Side-chain swaps in a minibinder against a Myxococcus PEGA domain-containing protein

The target was a PEGA domain-containing protein from Myxococcus, with the sequence: MARAREMMAGAQSTSGDVALRCDPDDAEVYLDGVLQGLCSDYSGSPRGLTLGTGLHQIEVKKRGYWPYTTYYEPSGARARLTIQLRSSESVPGGSTP

The starting binder, 63 residues long, was: SDEEVEELAKLALKKLKKDNPDLSDDLEPYSYLEEEKKSGTRRYIFKFYADSGKEYVKEIEVN

This is the structural model for those sequences.
Amino acid sequence: MARAREMMAGAQSTSGDVALRCDPDDAEVYLDGVLQGLCSDYSGSPRGLTLGTGLHQIEVKKRGYWPYTTYYEPSGARARLTIQLRSSESVPGGSTP
Amino acid sequence: SDEEVEELAKLALKKLKKDNPDLSDDLEPYSYLEEEKKSGTRRYIFKFYADSGKEYVKEIEVN
């Protein structure tokens, strides 16, 4: 029992929250492919996006904008992710990343 | 602060321009991650799109 308790305690040390600040703030947030809500729901006032241990894929999407994708592994640090989505209709010189 | 982030973004771009001299001097990041460790050390990861559509990523650490 003590060994299992120690391993479970260790796993908890790498989780965390990420506050999201997006423009537009009504863009949808996906965590590991699962819809979570809107960026405004996870602004850090009062809560951010809760991540478990390990590497996670965060996507932010809205119709009319190129999708944003990033990968983040919580370190126990306080984190904030600030995103300006790029309009898909108004980027004449750009391309999809 | 927003002012500090703007200064760090300019520093990140300056560092990128050393290896990528064609990048615009006034390029602004389209996203960044800020991490603050318990020690007070902060880590920033800035992402920029060049006019060509190429993505550039630069990390800045502040102690």
């Amino acid at each position: 029992m003590a060994r299992a308790r120690e391993m479970m305690a260790g796993a908890q040390s790498t989780s965390g929250d990420v506050a999201l600040r997006c423009d537009p703030d009504d863009a949808e947030v996906y965590l590991d492919g699962v819809l979570q809500g809107l960026c405004s729901d996870y602004s850090g006032s009062p809560r951010g996006l809760t991540l478990g241990t390990g590497l996670h894929q965060i996507e932010v999407k809205k119709r009319g904008y190129w999708p944003y994708t990033t990968y983040y592994e919580p370190s126990g640090a306080r984190a904030r992710l600030t995103i300006q989505l790029r309009s898909s209709e108004s980027v004449p010189g750009g391309s999809t990343p | 602060s927003d002012e500090e982030v703007e200064e760090l973004a300019k520093l990140a771009l300056k560092k990128l321009k050393k290896d990528n001299p064609d990048l615009s001097d006034d390029l602004e990041p389209y996203s960044y991650l800020e991490e603050e460790k318990k020690s007070g050390t902060r880590r920033y990861i800035f992402k920029f799109y060049a006019d060509s559509g190429k993505e550039y990523v630069k990390e800045i650490e502040v102690n």

All structures and binding outcomes here were computed, and none was checked by experiment.

The D2A+L33F candidate was predicted to bind less tightly than the starting design, which remained the reference. Alanine removed the salt bridge between D2, in the binder's first helix, and target R21. In the binder's first strand, F33 kept leucine's packing against target Y72 and L81 and added A79. Either the lost charge pair or the bulkier ring could have been responsible.

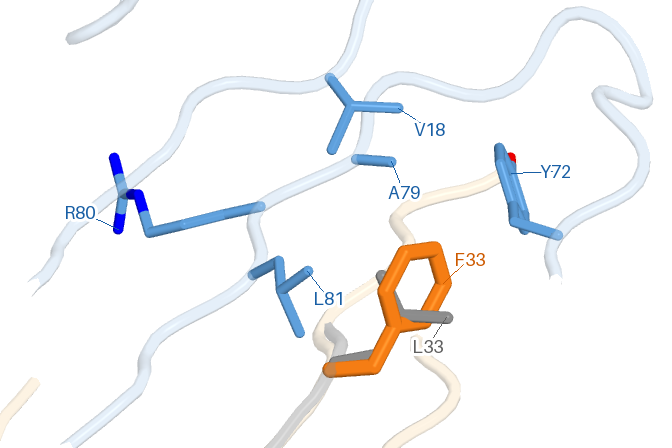
L33F is shown among target V18, Y72, A79, R80 and L81, with the old side chain gray, the new one orange and the target residues blue. Each close-up shows one of several predicted models, with close polar atoms joined by dashes; a bond that most other predictions lack is treated as absent in the text.

With L33F+E35A, predicted binding weakened sharply. Binder E35 had hydrogen-bonded to target Y72 and S75 and packed against Y72 and A77, whereas alanine only grazed Y72 and A79. Neighboring E36 also lost its backbone hydrogen bond to target R78. Extra packing by binder F33 and E34 around target A79 and R80 did not compensate. The steeper drop than with D2A+L33F suggested that E35 helped secure this end of the strand.

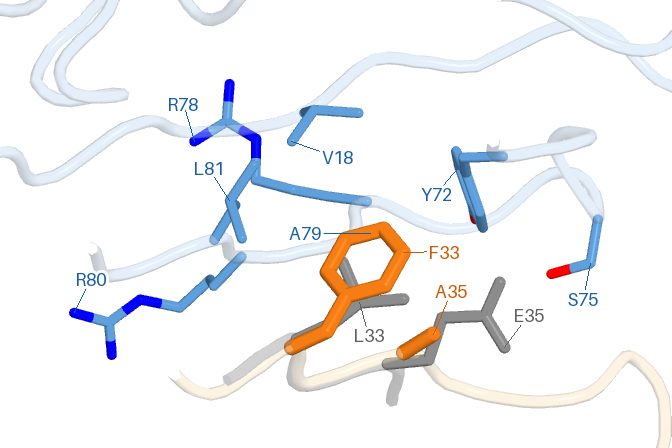
L33F+E35A is shown with target residues including Y72, S75, R78 and L81.

In terms of predicted binding, Y32Q made the binder inferior to the reference. Glutamine preserved both the backbone hydrogen bond and the packing that this first-strand position made with target T82, and binder Y30 gained contact with target R86. The contacts did not explain the decline, although tyrosine's flat ring and preference for strands may have mattered.

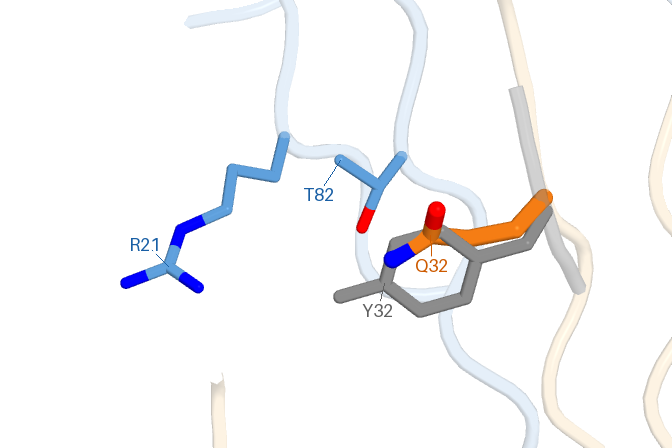
Y32Q is shown with target R21 and T82.

The Y49E candidate was assessed next, and its modelled binding was stronger than that of the reference. Y49, in the binder's second strand, had rested against target R86. Glutamate kept that packing and added a salt bridge, while binder Y30 also came to lie against R86. Pairing the arginine with a negative charge probably supplied the gain, and this candidate became the reference.

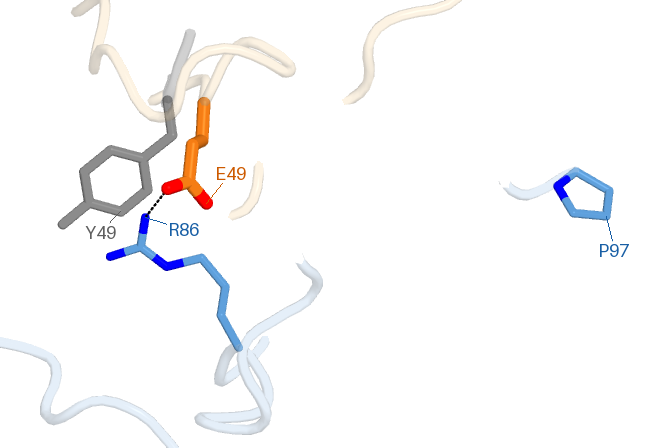
Y49E is shown with target R86 and P97.

The E36N candidate was predicted to bind far less tightly than the new reference. Binder E36 had held target R78 through a backbone hydrogen bond, but with asparagine no reliable bound arrangement emerged. Asparagine is a poor strand former and carries no charge to complement arginine, either of which could have contributed.

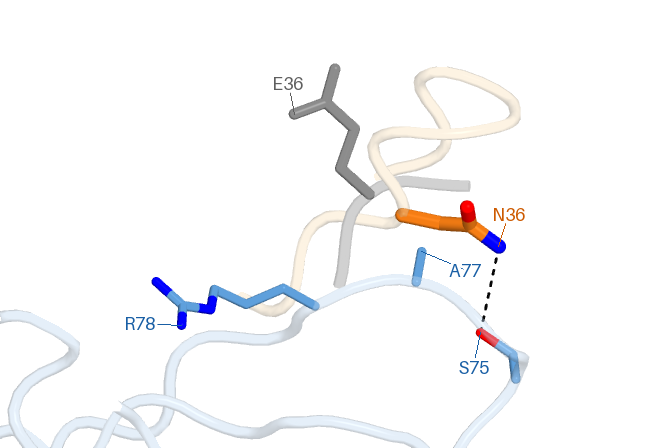
E36N is shown with target S75, A77 and R78.

With K38Y, predicted binding held steady. K38 lay in a binder loop with no persistent target contact, and tyrosine merely brushed target G76. The position appeared peripheral, and the swap was not kept.

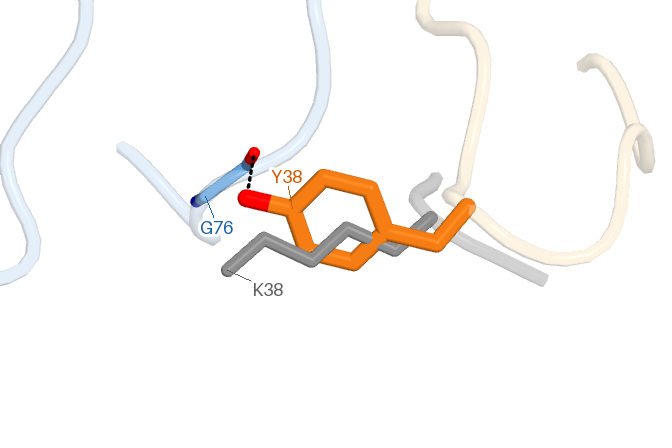
K38Y is shown beside target G76.

For expected binding, Y30D+E61D left the binder inferior to the reference. In the first strand, D30 kept the backbone hydrogen bond to target Q84 but lost the ring's packing against target Y68 and R86. Binder E49 also stopped packing against R86, while binder K47 gained a hydrogen bond to the backbone of target T69. Position 61, in the third strand, had no lasting target contact before or after, so the missing ring was the likelier cause.

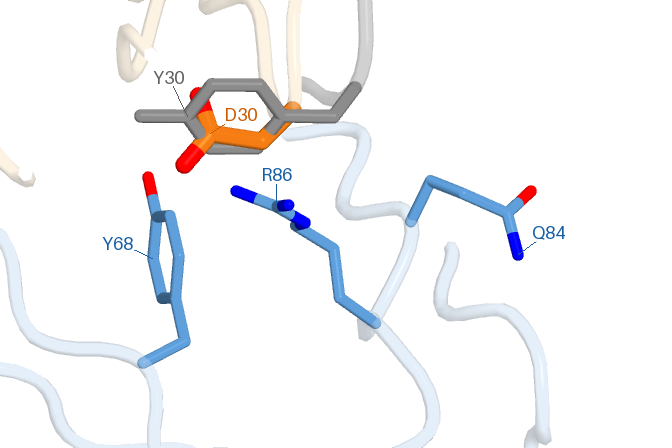
Y30D is shown with target Y68, Q84 and R86.

When E34W was assessed, its computed binding was much weaker than that of the reference. Tryptophan retained this first-strand position's backbone hydrogen bond to target R80 and added packing against R78, A79 and R80. The contacts offered no clear reason for the loss, though a large ring may have been a poor match for a patch flanked by arginines.

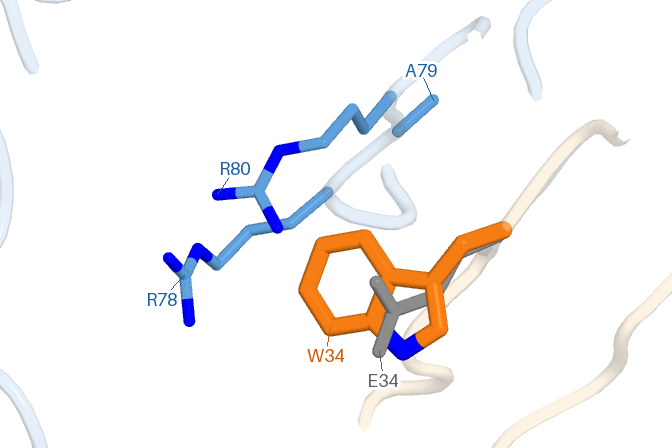
E34W is shown with target R78, A79 and R80.

The E36Q+E49Y candidate was predicted to bind less tightly than the reference. Binder Q36 maintained the backbone hydrogen bond to target R78, while restoring Y49 removed the salt bridge to target R86. Undoing the earlier gain may have been enough to explain the result. Glutamine seemed less disruptive than asparagine at position 36, hinting that length or strand preference mattered more there than charge.

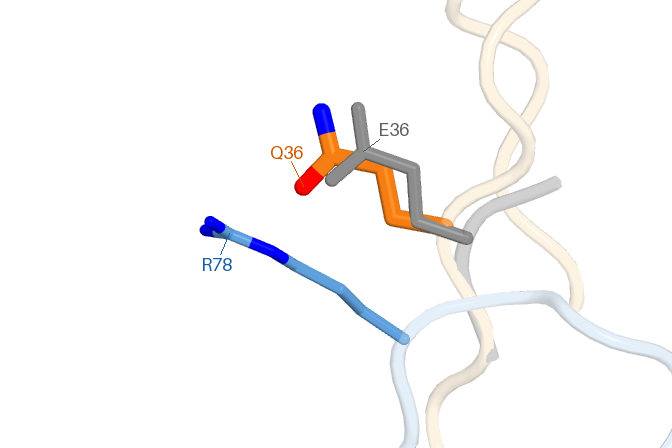
E36Q is shown beside target R78.

With Y32D+E34D, modelled binding weakened greatly. Both aspartates kept their backbone hydrogen bonds, to target T82 and R80 respectively, and binder D34 and D2 formed salt bridges with R80. However, the packing against T82 disappeared, and binder E35 exchanged its packing against target A77 for a hydrogen bond to the S75 backbone. Aspartate is generally unfavorable in strands, a cost that may have outweighed the new charge pairs.

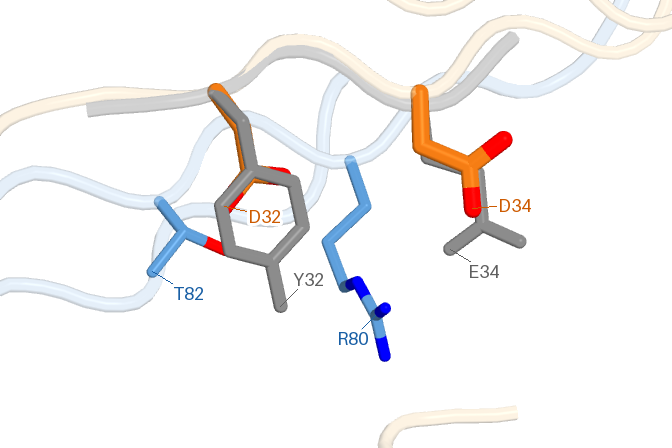
Y32D+E34D is shown with target R80 and T82.

In terms of predicted binding, E61D alone put the binder on par with the reference, and it was not retained. Neither acid engaged the target, and binder E49 lost its packing against target R86 without evident penalty. This supported attributing the earlier Y30D+E61D decline to Y30D.

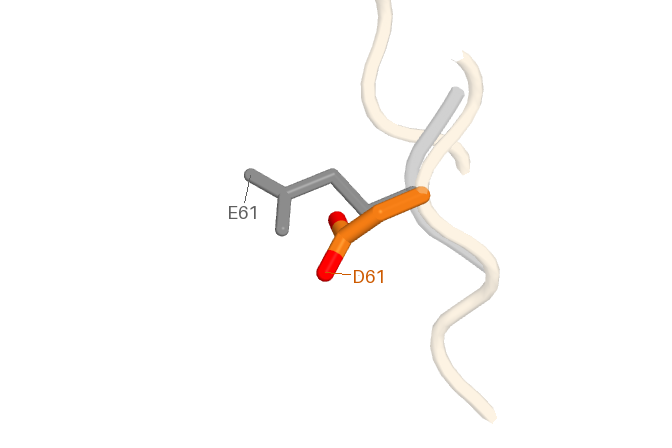
E61D is shown with no target residue near enough to draw.

The next candidate carried E34P+K38M, and its predicted binding was far weaker than that of the reference. The binder could not be placed reliably on the target. Proline lacks an amide hydrogen and distorts strands, so it plausibly broke the backbone pairing with target R80. Loop position 38 had made no stable contact and had tolerated tyrosine, making methionine the less likely cause.

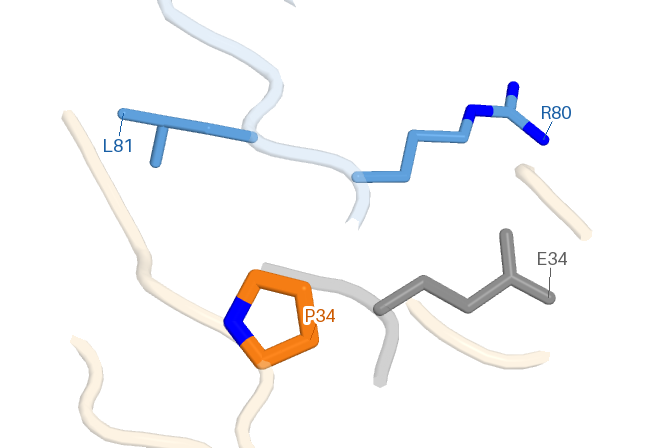
E34P is shown with target R80 and L81.

The Y30F+Y32D candidate was expected to bind much less tightly than the reference. The binder shifted on the target, and neither swapped position kept a lasting contact, which removed the backbone hydrogen bonds to target Q84 and T82 along with the ring packing. Binder E35 also lost its packing against target A77. Both candidates containing Y32D had now fared very poorly, although each carried a second swap.

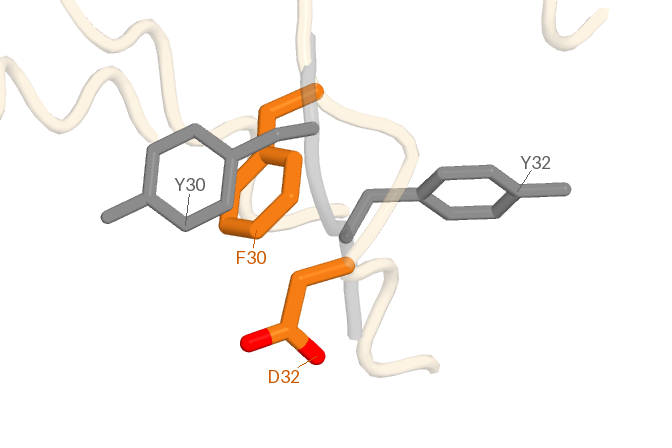
Y30F+Y32D is shown with the old binder laid onto the new pose and no target residue near enough to draw.

With S31F+E49R, predicted binding weakened. Binder S31 had hydrogen-bonded to target Y68 and packed against Y68 and I83. Phenylalanine extended the packing to T70 and L81 but gave up the hydrogen bond. R49 replaced the salt bridge with a positive charge close to target R86. Binder Y30 lost its contact with R86 and binder E35 its hydrogen bond to target S75, while binder K47 gained one to Y68. Charge repulsion fitted the other results at position 49, but the effect of S31F could not be separated.

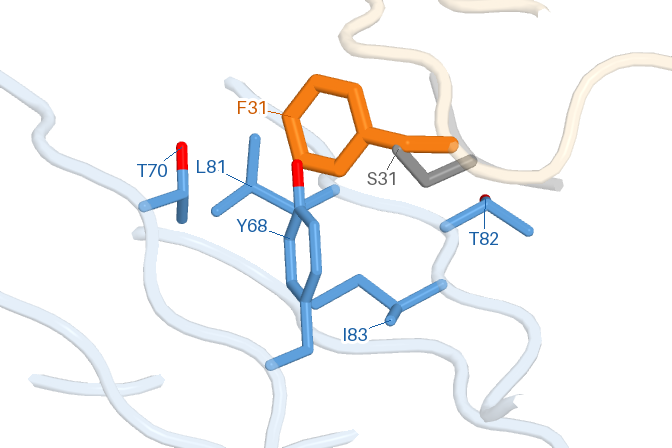
S31F is shown with target Y68, T70, L81, T82 and I83.

In computed binding, E34D alone made the binder far inferior to the reference. The backbone hydrogen bond to target R80 persisted, so the contacts did not account for the drop. Shortening the side chain by one methylene preserved its charge, which pointed to reach or strand preference. This swap could by itself have explained the Y32D+E34D result.

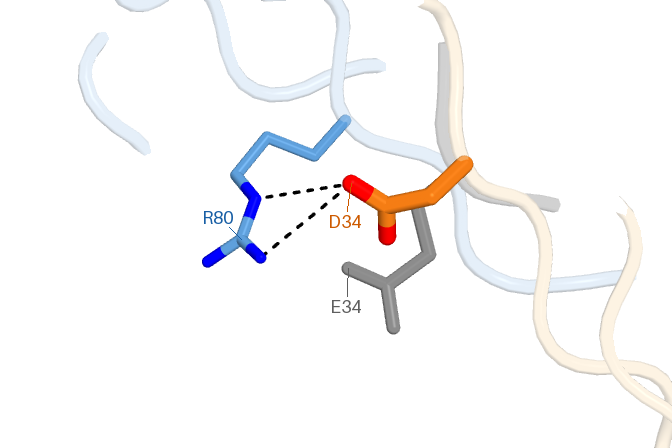
E34D is shown beside target R80.

When Y30F+E34K was assessed, its predicted binding was stronger than that of the reference, which it replaced. Binder F30 retained the packing against target Y68 and R86 and the backbone hydrogen bond to Q84, so those contacts did not need the tyrosine hydroxyl. Binder K34 kept the backbone hydrogen bond to target R80, and binder K47 gained a hydrogen bond to the target T69 backbone. Neither swap was tested alone, and the similar contacts left the source of the gain unclear. The result did suggest that position 34 needed no negative charge, and that Y32D had driven the loss in Y30F+Y32D.

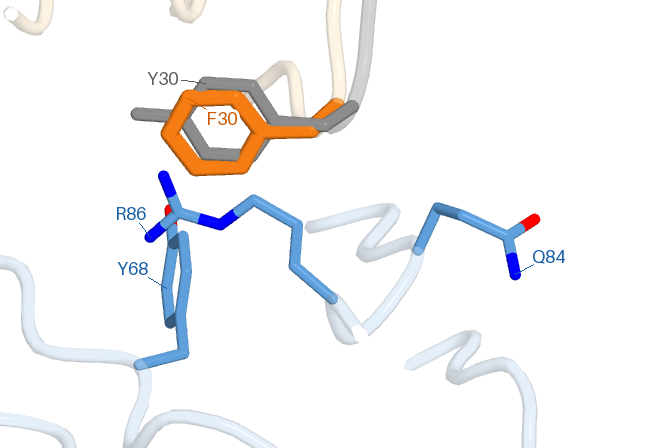
Y30F is shown with target Y68, Q84 and R86.

The best design overall carried Y30F+E34K+Y49E, had a confidently modelled interface and was predicted to bind more tightly than the start. Its sequence was: SDEEVEELAKLALKKLKKDNPDLSDDLEPFSYLKEEKKSGTRRYIFKFEADSGKEYVKEIEVN

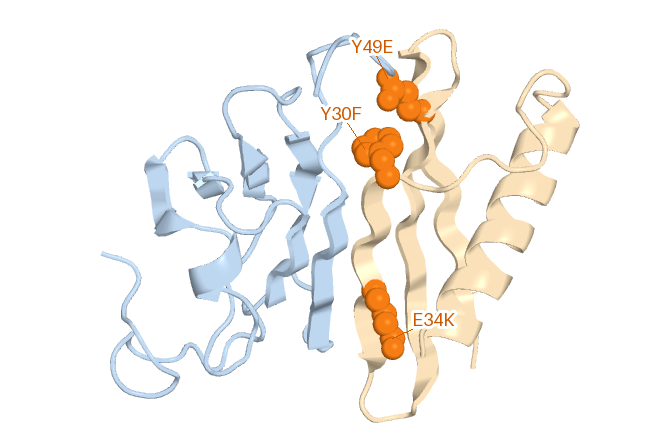
The whole final complex is shown with the target pale blue, the binder pale orange and the side chains changed by Y30F+E34K+Y49E as orange spheres.

Taken together, the predictions favored a binder whose first strand paired with the target's R78 to Q84 strand, through backbone hydrogen bonds from binder positions 30, 32, 34 and 36 to target Q84, T82, R80 and R78. They favored an aromatic ring at 30 against target Y68 and R86, tyrosine at 32, a long, flexible side chain of either charge at 34, and glutamate at 36. Between these, the best design kept S31 against target Y68 and I83, L33 against Y72 and L81, and E35 bonded to Y72 and S75, although alternatives there were tried only in paired swaps. Beyond that strand, binder K47 bonded to target T69 and T70, and an acid at 49 was favored opposite target R86, which also formed a salt bridge with binder E55. The predictions disfavored candidates with aspartate, asparagine or proline in the pairing strand, tryptophan at 34, alanine at 35 or a positive charge at 49, and extra contacts from larger rings at 31, 33 or 34 never coincided with better predicted binding.